The starting design is a 79-residue minibinder that lies against a strand of its target, a DUF503 domain-containing protein from Bacillota. Every structure and outcome here is computed, not measured.

Target: MLIGSLLVQVYIPGATSLKEKRQVVKGMTAKIQNRFNVSVAELNNEDLWQRATIGVAMVGDSKDYVERQLQLVLNFMDAEPRWEVIQVFVGWN

Starting design: SGKFYDVEEAKRKILAKLKELGMEVEEDEDGNFNVKVDDKGKELKVVFQPSGRIYFVAGPKLPIEEAMEIASKLLAVLD

Predicted starting complex, target first:
């Protein structure tokens, strides 16, 4: 059993309030959770409405499969026009 | 989206910084860096995507916060 994790820092230039940031983040985390077999959450609840950290995790028994799924999640996040992916970290346990 | 880098220039600068930090670096067949952070099994992979994105893979013994600190030092040389 292994756990793959993806930590993504995003910038949301169009957000002018914490409410607008939360709408973008909730929309994307819901889409990720619906499309991929992963756990997803916003991490480090910051006061800055233009920045968010998104955590994604998948449990599996094939590193190649989990890695491919996490890359698909990252590609999906890259396609979101309302944010910019600024930094990506991948971890394995 | 995010920061995208000239891959060849970024690799040169990051390699120099990794050597300055005293870390062993092996370049793999895809051009990514496999980094031995210390002699306790902490490893980091620096991935250079063809698009110019740079991201980091923390090995199982390297805590993610330490990986973020190292990554911050590496990216600072690209400014």
């Amino acid at each position: 059993m292994l756990i793959g994790s993806l930590l993504v820092q995003v910038y949301i230039p169009g957000a002018t309030s914490l409410k607008e940031k939360r709408q973008v983040v909730k929309g994307m985390t819901a889409k990720i959770q619906n499309r991929f077999n992963v756990s997803v959450a916003e991490l480090n609840n910051e006061d800055l409405w233009q920045r968010a950290t998104i955590g994604v995790a998948m449990v599996g028994d094939s590193k190649d499969y989990v890695e491919r799924q996490l890359q698909l999640v990252l590609n999906f996040m890259d396609a979101e026009p309302r944010w910019e992916v600024i930094q990506v970290f991948v971890g394995w346990n | 989206s995010g920061k995208f880098y000239d891959v060849e220039e970024a690799k040169r600068k990051i390699l120099a910084k990794l050597k300055e930090l005293g870390m062993e670096v092996e370049e793999d067949e895809d051009g990514n860096f496999n980094v031995k952070v210390d002699d306790k099994g902490k490893e980091l992979k620096v991935v250079f995507q063809p698009s110019g994105r740079i991201y980091f893979v923390a090995g199982p013994k390297l805590p993610i916060e330490e990986a973020m600190e190292i990554a911050s030092k590496l990216l600072a040389v690209l400014d």

In the binder's fourth strand, F56 and A58 make backbone hydrogen bonds along target V88 to V90, Y55 and V57 add packing, and R53 forms a salt bridge with target D78. From the binder's second helix, I64, M68 and A71 gather around target F89, while L75 rests on target Q87. Each trial makes its swaps in the template, the best binder so far.

Problem: Binder Q49 grazes target Q71, and binder R53 pairs with target D78. Pick the word for the Q49G/R53H variant's predicted binding: stronger or weaker?

Solution: Weaker. The binder cannot be placed reliably. Shorter, mostly neutral histidine probably gives up the salt bridge, and glycine may loosen the third strand, but neither swap can be blamed alone.

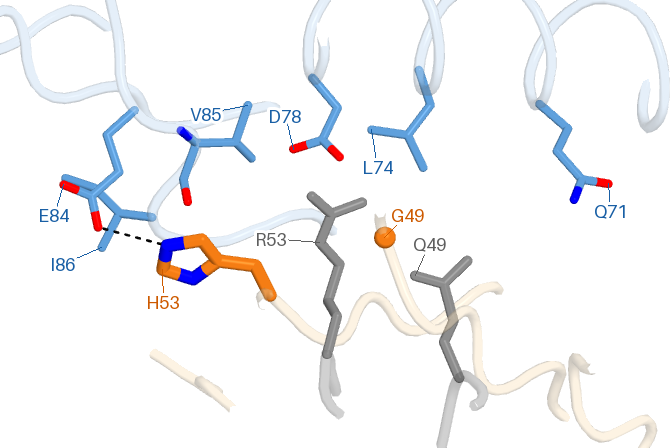
Q49G/R53H near target Q71, L74 and D78, with old side chains gray, new ones orange and target residues blue. Each close-up shows one of several predicted models, with close polar atoms joined by dashes; the discussion ignores those that don't recur across predictions.

Problem: Binder F56 joins the strand pairing and lies against target F89, which binder A67 only brushes. What would you expect F56V/A67V to do to binding, if anything?

Solution: Probably weaken it. The prediction yields no dependable arrangement, so contacts cannot show which swap is responsible.

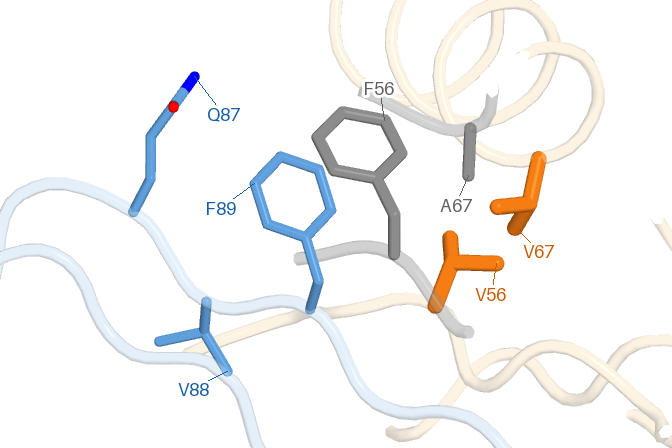
F56V/A67V beside target Q87, V88 and F89.

Problem: Binder M68, in the second helix, leans on target F89. True or false: with M68V, the binder is predicted to bind less well than the template.

Solution: False; predicted binding improves, and M68V enters the template. Valine touches both L7 and F89 of the target. Its compact, less flexible side chain may fit this hydrophobic patch more neatly.

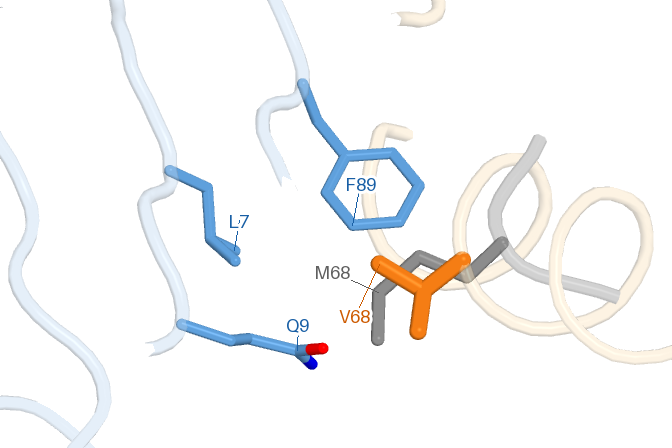
M68V with target L7, Q9 and F89.

Problem: Binder K3, in the N-terminal loop, skims target I86, and binder A58 bonds to the backbone of target V90. Is K3R/A58I predicted to be a better binder than the template?

Solution: Yes, by far, and both swaps are kept. R3 lies against target E84 and I86 and forms a salt bridge with E84, while I58 keeps the backbone bond and reaches target F89. The binder shifts: its S1 gains backbone bonds to target D78, E80 and W83, and its V57 and I64 leave target V90 and F89, respectively. Loop anchoring and added strand packing may both contribute.

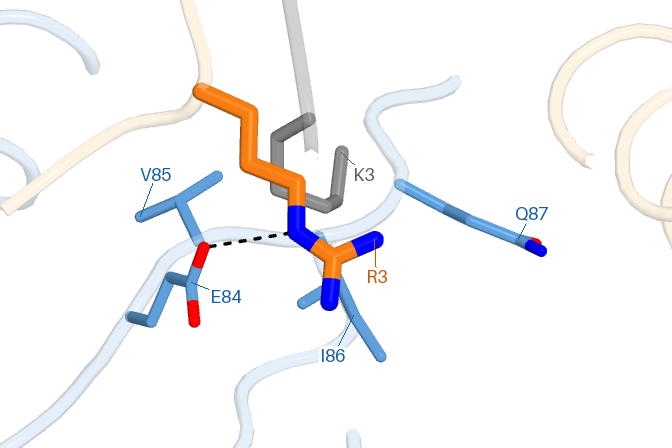
K3R beside target E84, V85, I86 and Q87.

Problem: Binder I64, in the second helix, now rests on target L7. Does I64V weaken or strengthen the modelled association?

Solution: Neither, and the template stands. The shorter valine hardly reaches target L7, suggesting that this contact matters little.

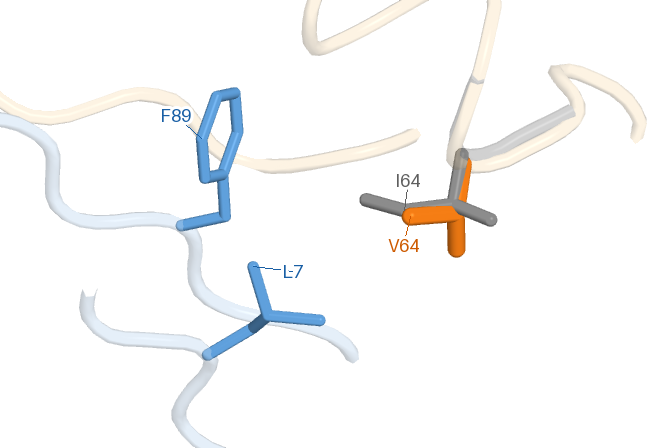
I64V with target L7 and F89.

Problem: Binder loop residue G2 lightly touches target D78 and V85. Choose a word for predicted binding with G2S: stronger or weaker?

Solution: Weaker, although serine adds a hydrogen bond to target D78. The loop may need a backbone shape that glycine adopts more easily.

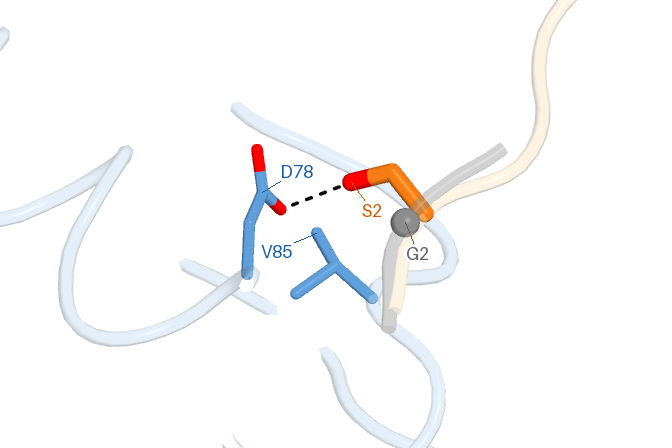
G2S beside target D78 and V85.

Problem: Binder R3 pairs with target E84 and lies along target I86. What effect, if any, would you expect R3K to have on binding?

Solution: It is predicted to weaken it. Lysine retains the salt bridge but loses target I86, so charge alone seems insufficient. Arginine's broad, flat guanidinium group probably supplies useful packing too.

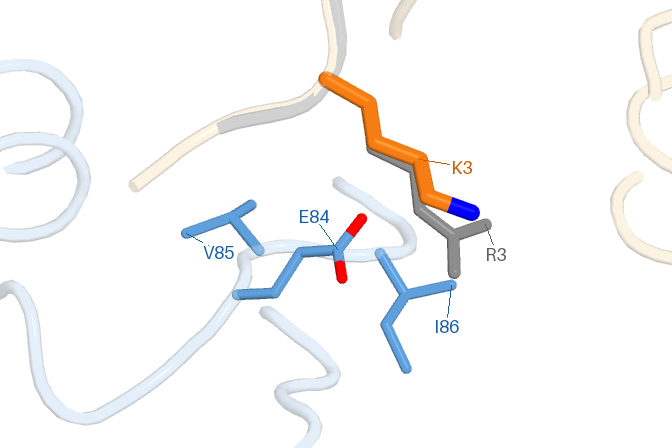
R3K with target E84, V85 and I86.

Problem: Binder Y55, in the fourth strand, hydrogen-bonds to target Q71 and covers target V88 and V90; binder I64 contacts target L7. True or false: Y55I/I64V lowers predicted binding.

Solution: False; it is predicted to bind better and becomes the template. I55 keeps both target valines without the hydrogen bond, and V64 only grazes target L7. Binder R3 gains a backbone bond to target V85, while binder R53 loses a hydrogen bond to target N75. Since I64V alone is neutral, Y55I likely deserves the credit, perhaps because branched, nonpolar isoleucine suits both a strand and a valine surface.

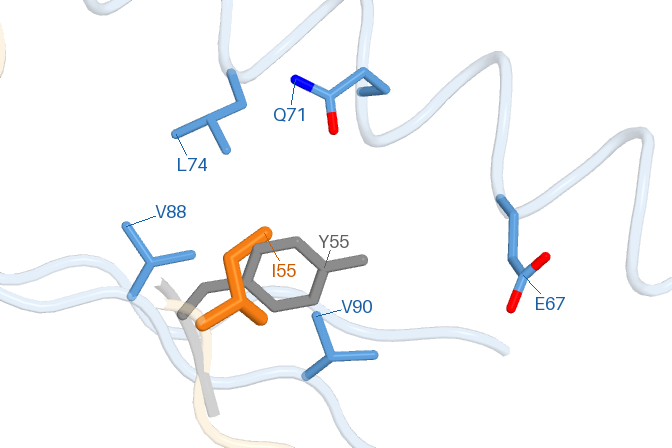
Y55I among target Q71, L74, V88 and V90.

Problem: Binder F56 makes backbone bonds to target V88 and V90 and presses against target F89. Would the F56N version be expected to outperform the template?

Solution: No, they are predicted to be on par, and F56 stays. Asparagine preserves those contacts and adds a hydrogen bond to the backbone of target V88. The strand pairing appears to matter more than the aromatic ring.

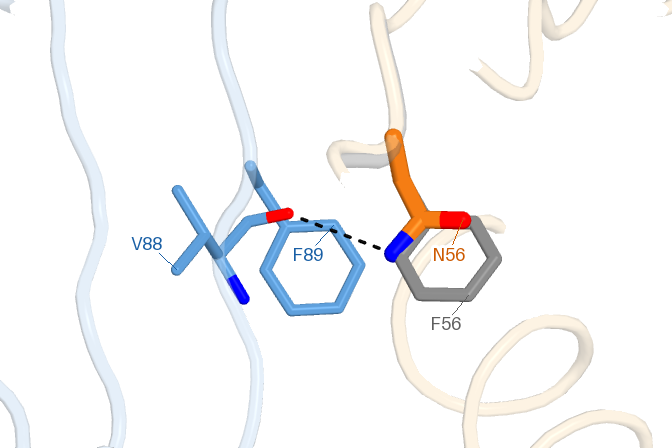
F56N beside target V88 and F89.

Problem: Binder A67, in the second helix, now sits against target F89. Does A67E loosen or tighten the predicted association?

Solution: It does neither, so A67 stays. Glutamate still touches target F89, possibly through its nonpolar stem. Binder V57 and I58 gain packing against target V90, with no evident benefit.

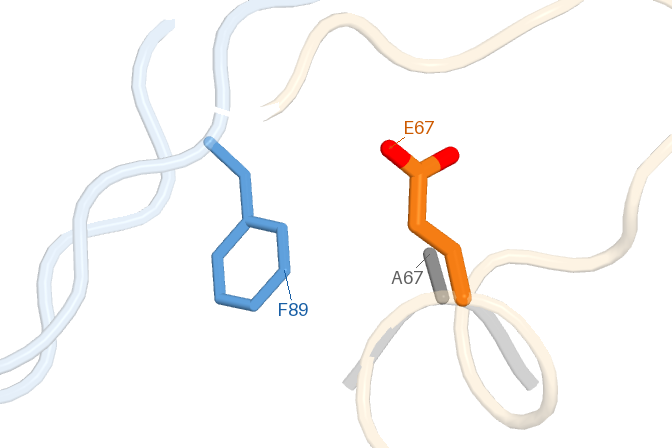
A67E next to target F89.

Problem: Binder V64 scarcely reaches target L7. Which word fits the V64T variant's computed binding: stronger or weaker?

Solution: Neither; it is about equal, and the template is unchanged. Threonine is similar in size and just as marginal a neighbor of target L7, which may be why its polar hydroxyl costs little.

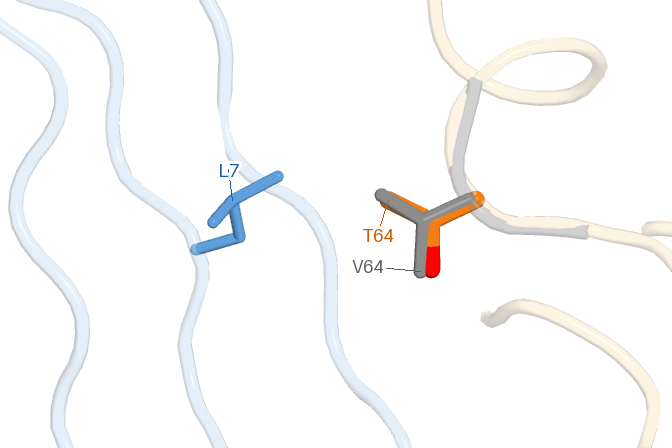
V64T next to target L7.

Problem: Binder R3 has a salt bridge to target E84, packing with E84 and I86, and a backbone bond to target V85. How would you expect R3E to affect binding, if at all?

Solution: It is predicted to weaken it greatly. Glutamate still touches target E84, but now like charges meet. The other R3 contacts vanish, as do the bonds from binder S1 to target D78, E80 and W83. Repulsion probably helps dislodge the loop.

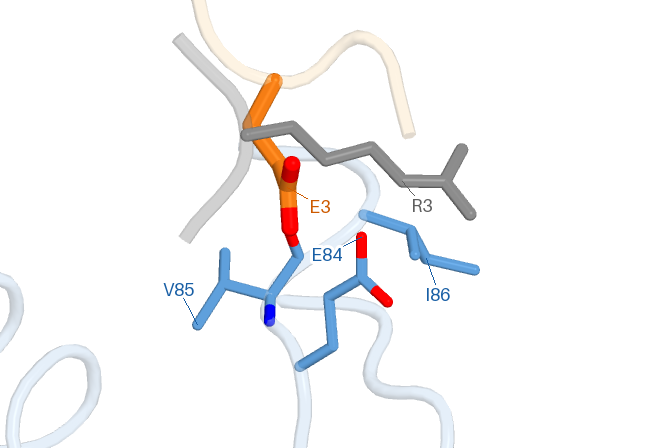
R3E with target E84, V85 and I86.

Problem: Binder S1 makes backbone bonds to target D78, E80, W83 and V85, while binder R53 rests on target L74 and pairs with D78. True or false: S1K/R53N is predicted to bind less well than the template.

Solution: True, and by a wide margin. K1 merely brushes target D78 and E84, and N53 offers target D78 a hydrogen bond in place of a salt bridge. Binder R3 also loses its hold on target E84 and V85. Both the loop and the strand contact seem to suffer, though the swaps' shares cannot be separated.

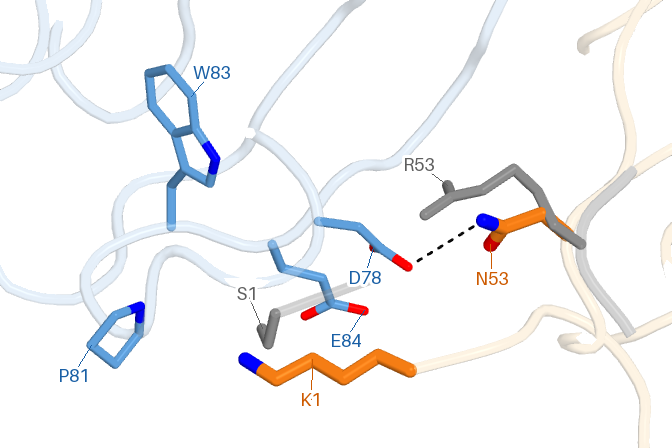
S1K/R53N near target D78, P81, W83 and E84, with the old binder laid onto the new pose.

Problem: Binder S1 bonds to the target backbone at D78, E80, W83 and V85, and binder R3 engages target E84, V85 and I86. Is S1M/R3K a better binder than the template in the prediction?

Solution: No, it is predicted to be poorer. M1 keeps the backbone-to-backbone bonds but loses an additional hydrogen bond to target W83, while K3 only skims target E84 and V85. The earlier R3K result makes lysine the likelier cause; methionine's own effect is unknown.

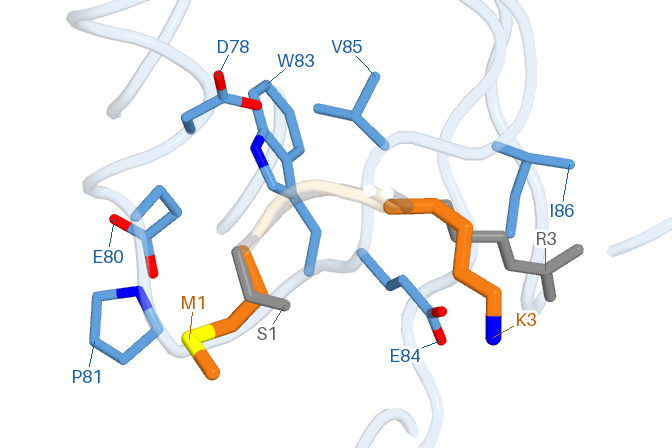
S1M/R3K among target D78, E80, W83, E84, V85 and I86.

Problem: Binder R3 supplies both a charge partner for target E84 and packing for target I86. Does R3W weaken or strengthen the computed association?

Solution: It weakens it sharply. Tryptophan just grazes target V85, and binder S1 loses target D78, E80 and W83. A new backbone bond from binder G2 to target I86 and packing of binder R53 against target V85 do not compensate. A bulky, neutral ring apparently cannot replace arginine's charge and reach.

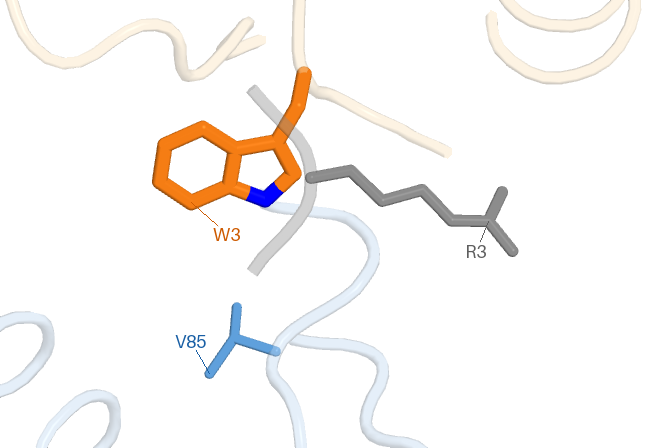
R3W near target V85, with the old binder superimposed on the new pose.

Problem: Binder G2 makes glancing contact with target D78, E84 and V85. Pick the word for predicted binding with G2H: stronger or weaker?

Solution: Weaker. Histidine hydrogen-bonds to target D78 and nestles against D78 and V85, but binder R3 loses target I86. As with serine, adding a side chain may distort the loop at a cost that outweighs the new contacts.

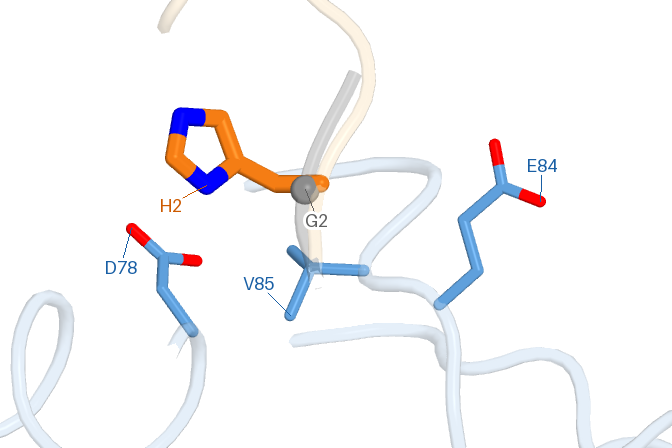
G2H beside target D78, E84 and V85.

Problem: Binder R3 holds target E84, V85 and I86, and binder S72, in the second helix, hydrogen-bonds to target Q87. What would you expect R3E/S72Q to do to binding?

Solution: The prediction is a large loss. Neither new residue keeps a consistent target contact, and binder S1 loses target D78, E80 and W83, although binder F56 gains target Q87. R3E alone is harmful enough to explain this, leaving the effect of S72Q unresolved.

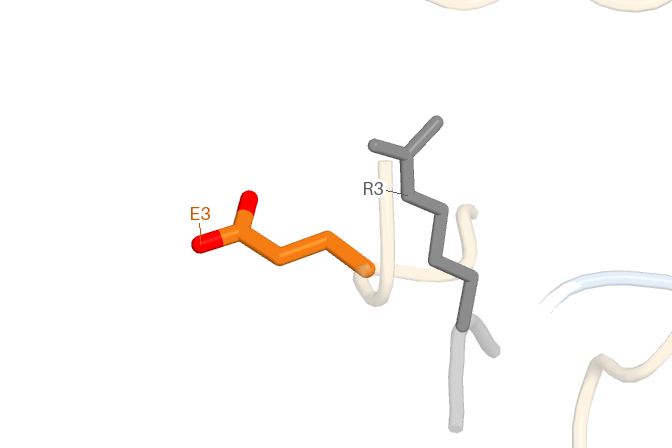
R3E with the old binder laid onto the new pose and no target residue close enough to draw.

Problem: Binder S1 ties the chain's tip to the backbone of target D78, E80, W83 and V85. True or false: with S1P, predicted binding falls below the template's.

Solution: False; it is predicted to bind about as well, and S1 stays. Proline keeps only the bond to target V85 but settles against target P81 and E84. Packing by its ring may offset the lost hydrogen bonds.

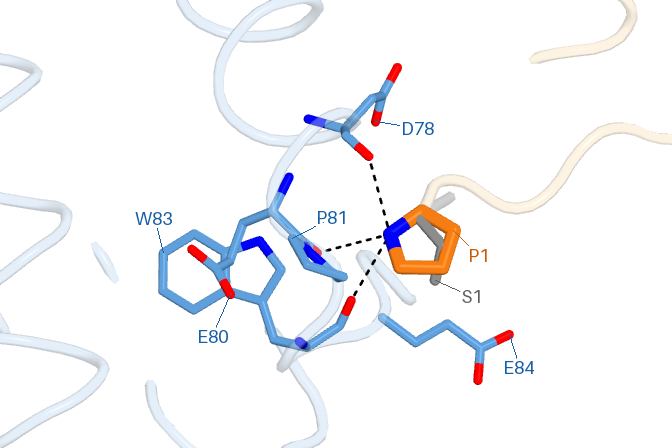
S1P among target D78, E80, P81, W83 and E84.

The best design overall carries K3R/Y55I/A58I/I64V/M68V. It has a confidently modelled interface and is predicted to bind far better than the start.

Final design: SGRFYDVEEAKRKILAKLKELGMEVEEDEDGNFNVKVDDKGKELKVVFQPSGRIIFVIGPKLPVEEAVEIASKLLAVLD

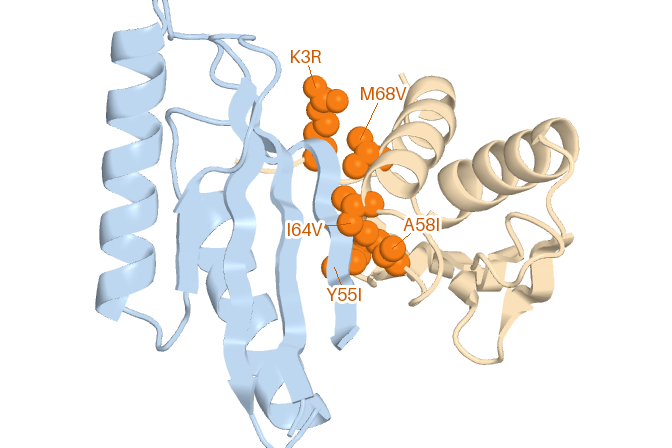
The whole final complex, with the target pale blue, the binder pale orange and side chains that differ from the start as orange spheres.

For this target, the predictions favor a binder that pairs a strand with target V88 to V90 and covers the surrounding hydrophobic surface with branched, nonpolar side chains. That means isoleucine at binder position 55 and valine at 68; isoleucine at 58 also fits, though it is never tested alone. Binder positions 56, 64 and 67 each tolerate a polar swap, but valines at 56 and 67 together are disfavored.

The predictions also favor an anchored N-terminal loop, with glycine at binder position 2 and arginine at 3 to meet target E84 and I86, while position 1 accepts serine or proline. Keeping binder R53 opposite target D78 looks prudent, although the evidence comes only from paired swaps. Avoid adding a side chain at position 2 or using lysine at 3, and above all avoid an acidic or bulky aromatic residue in that arginine's place.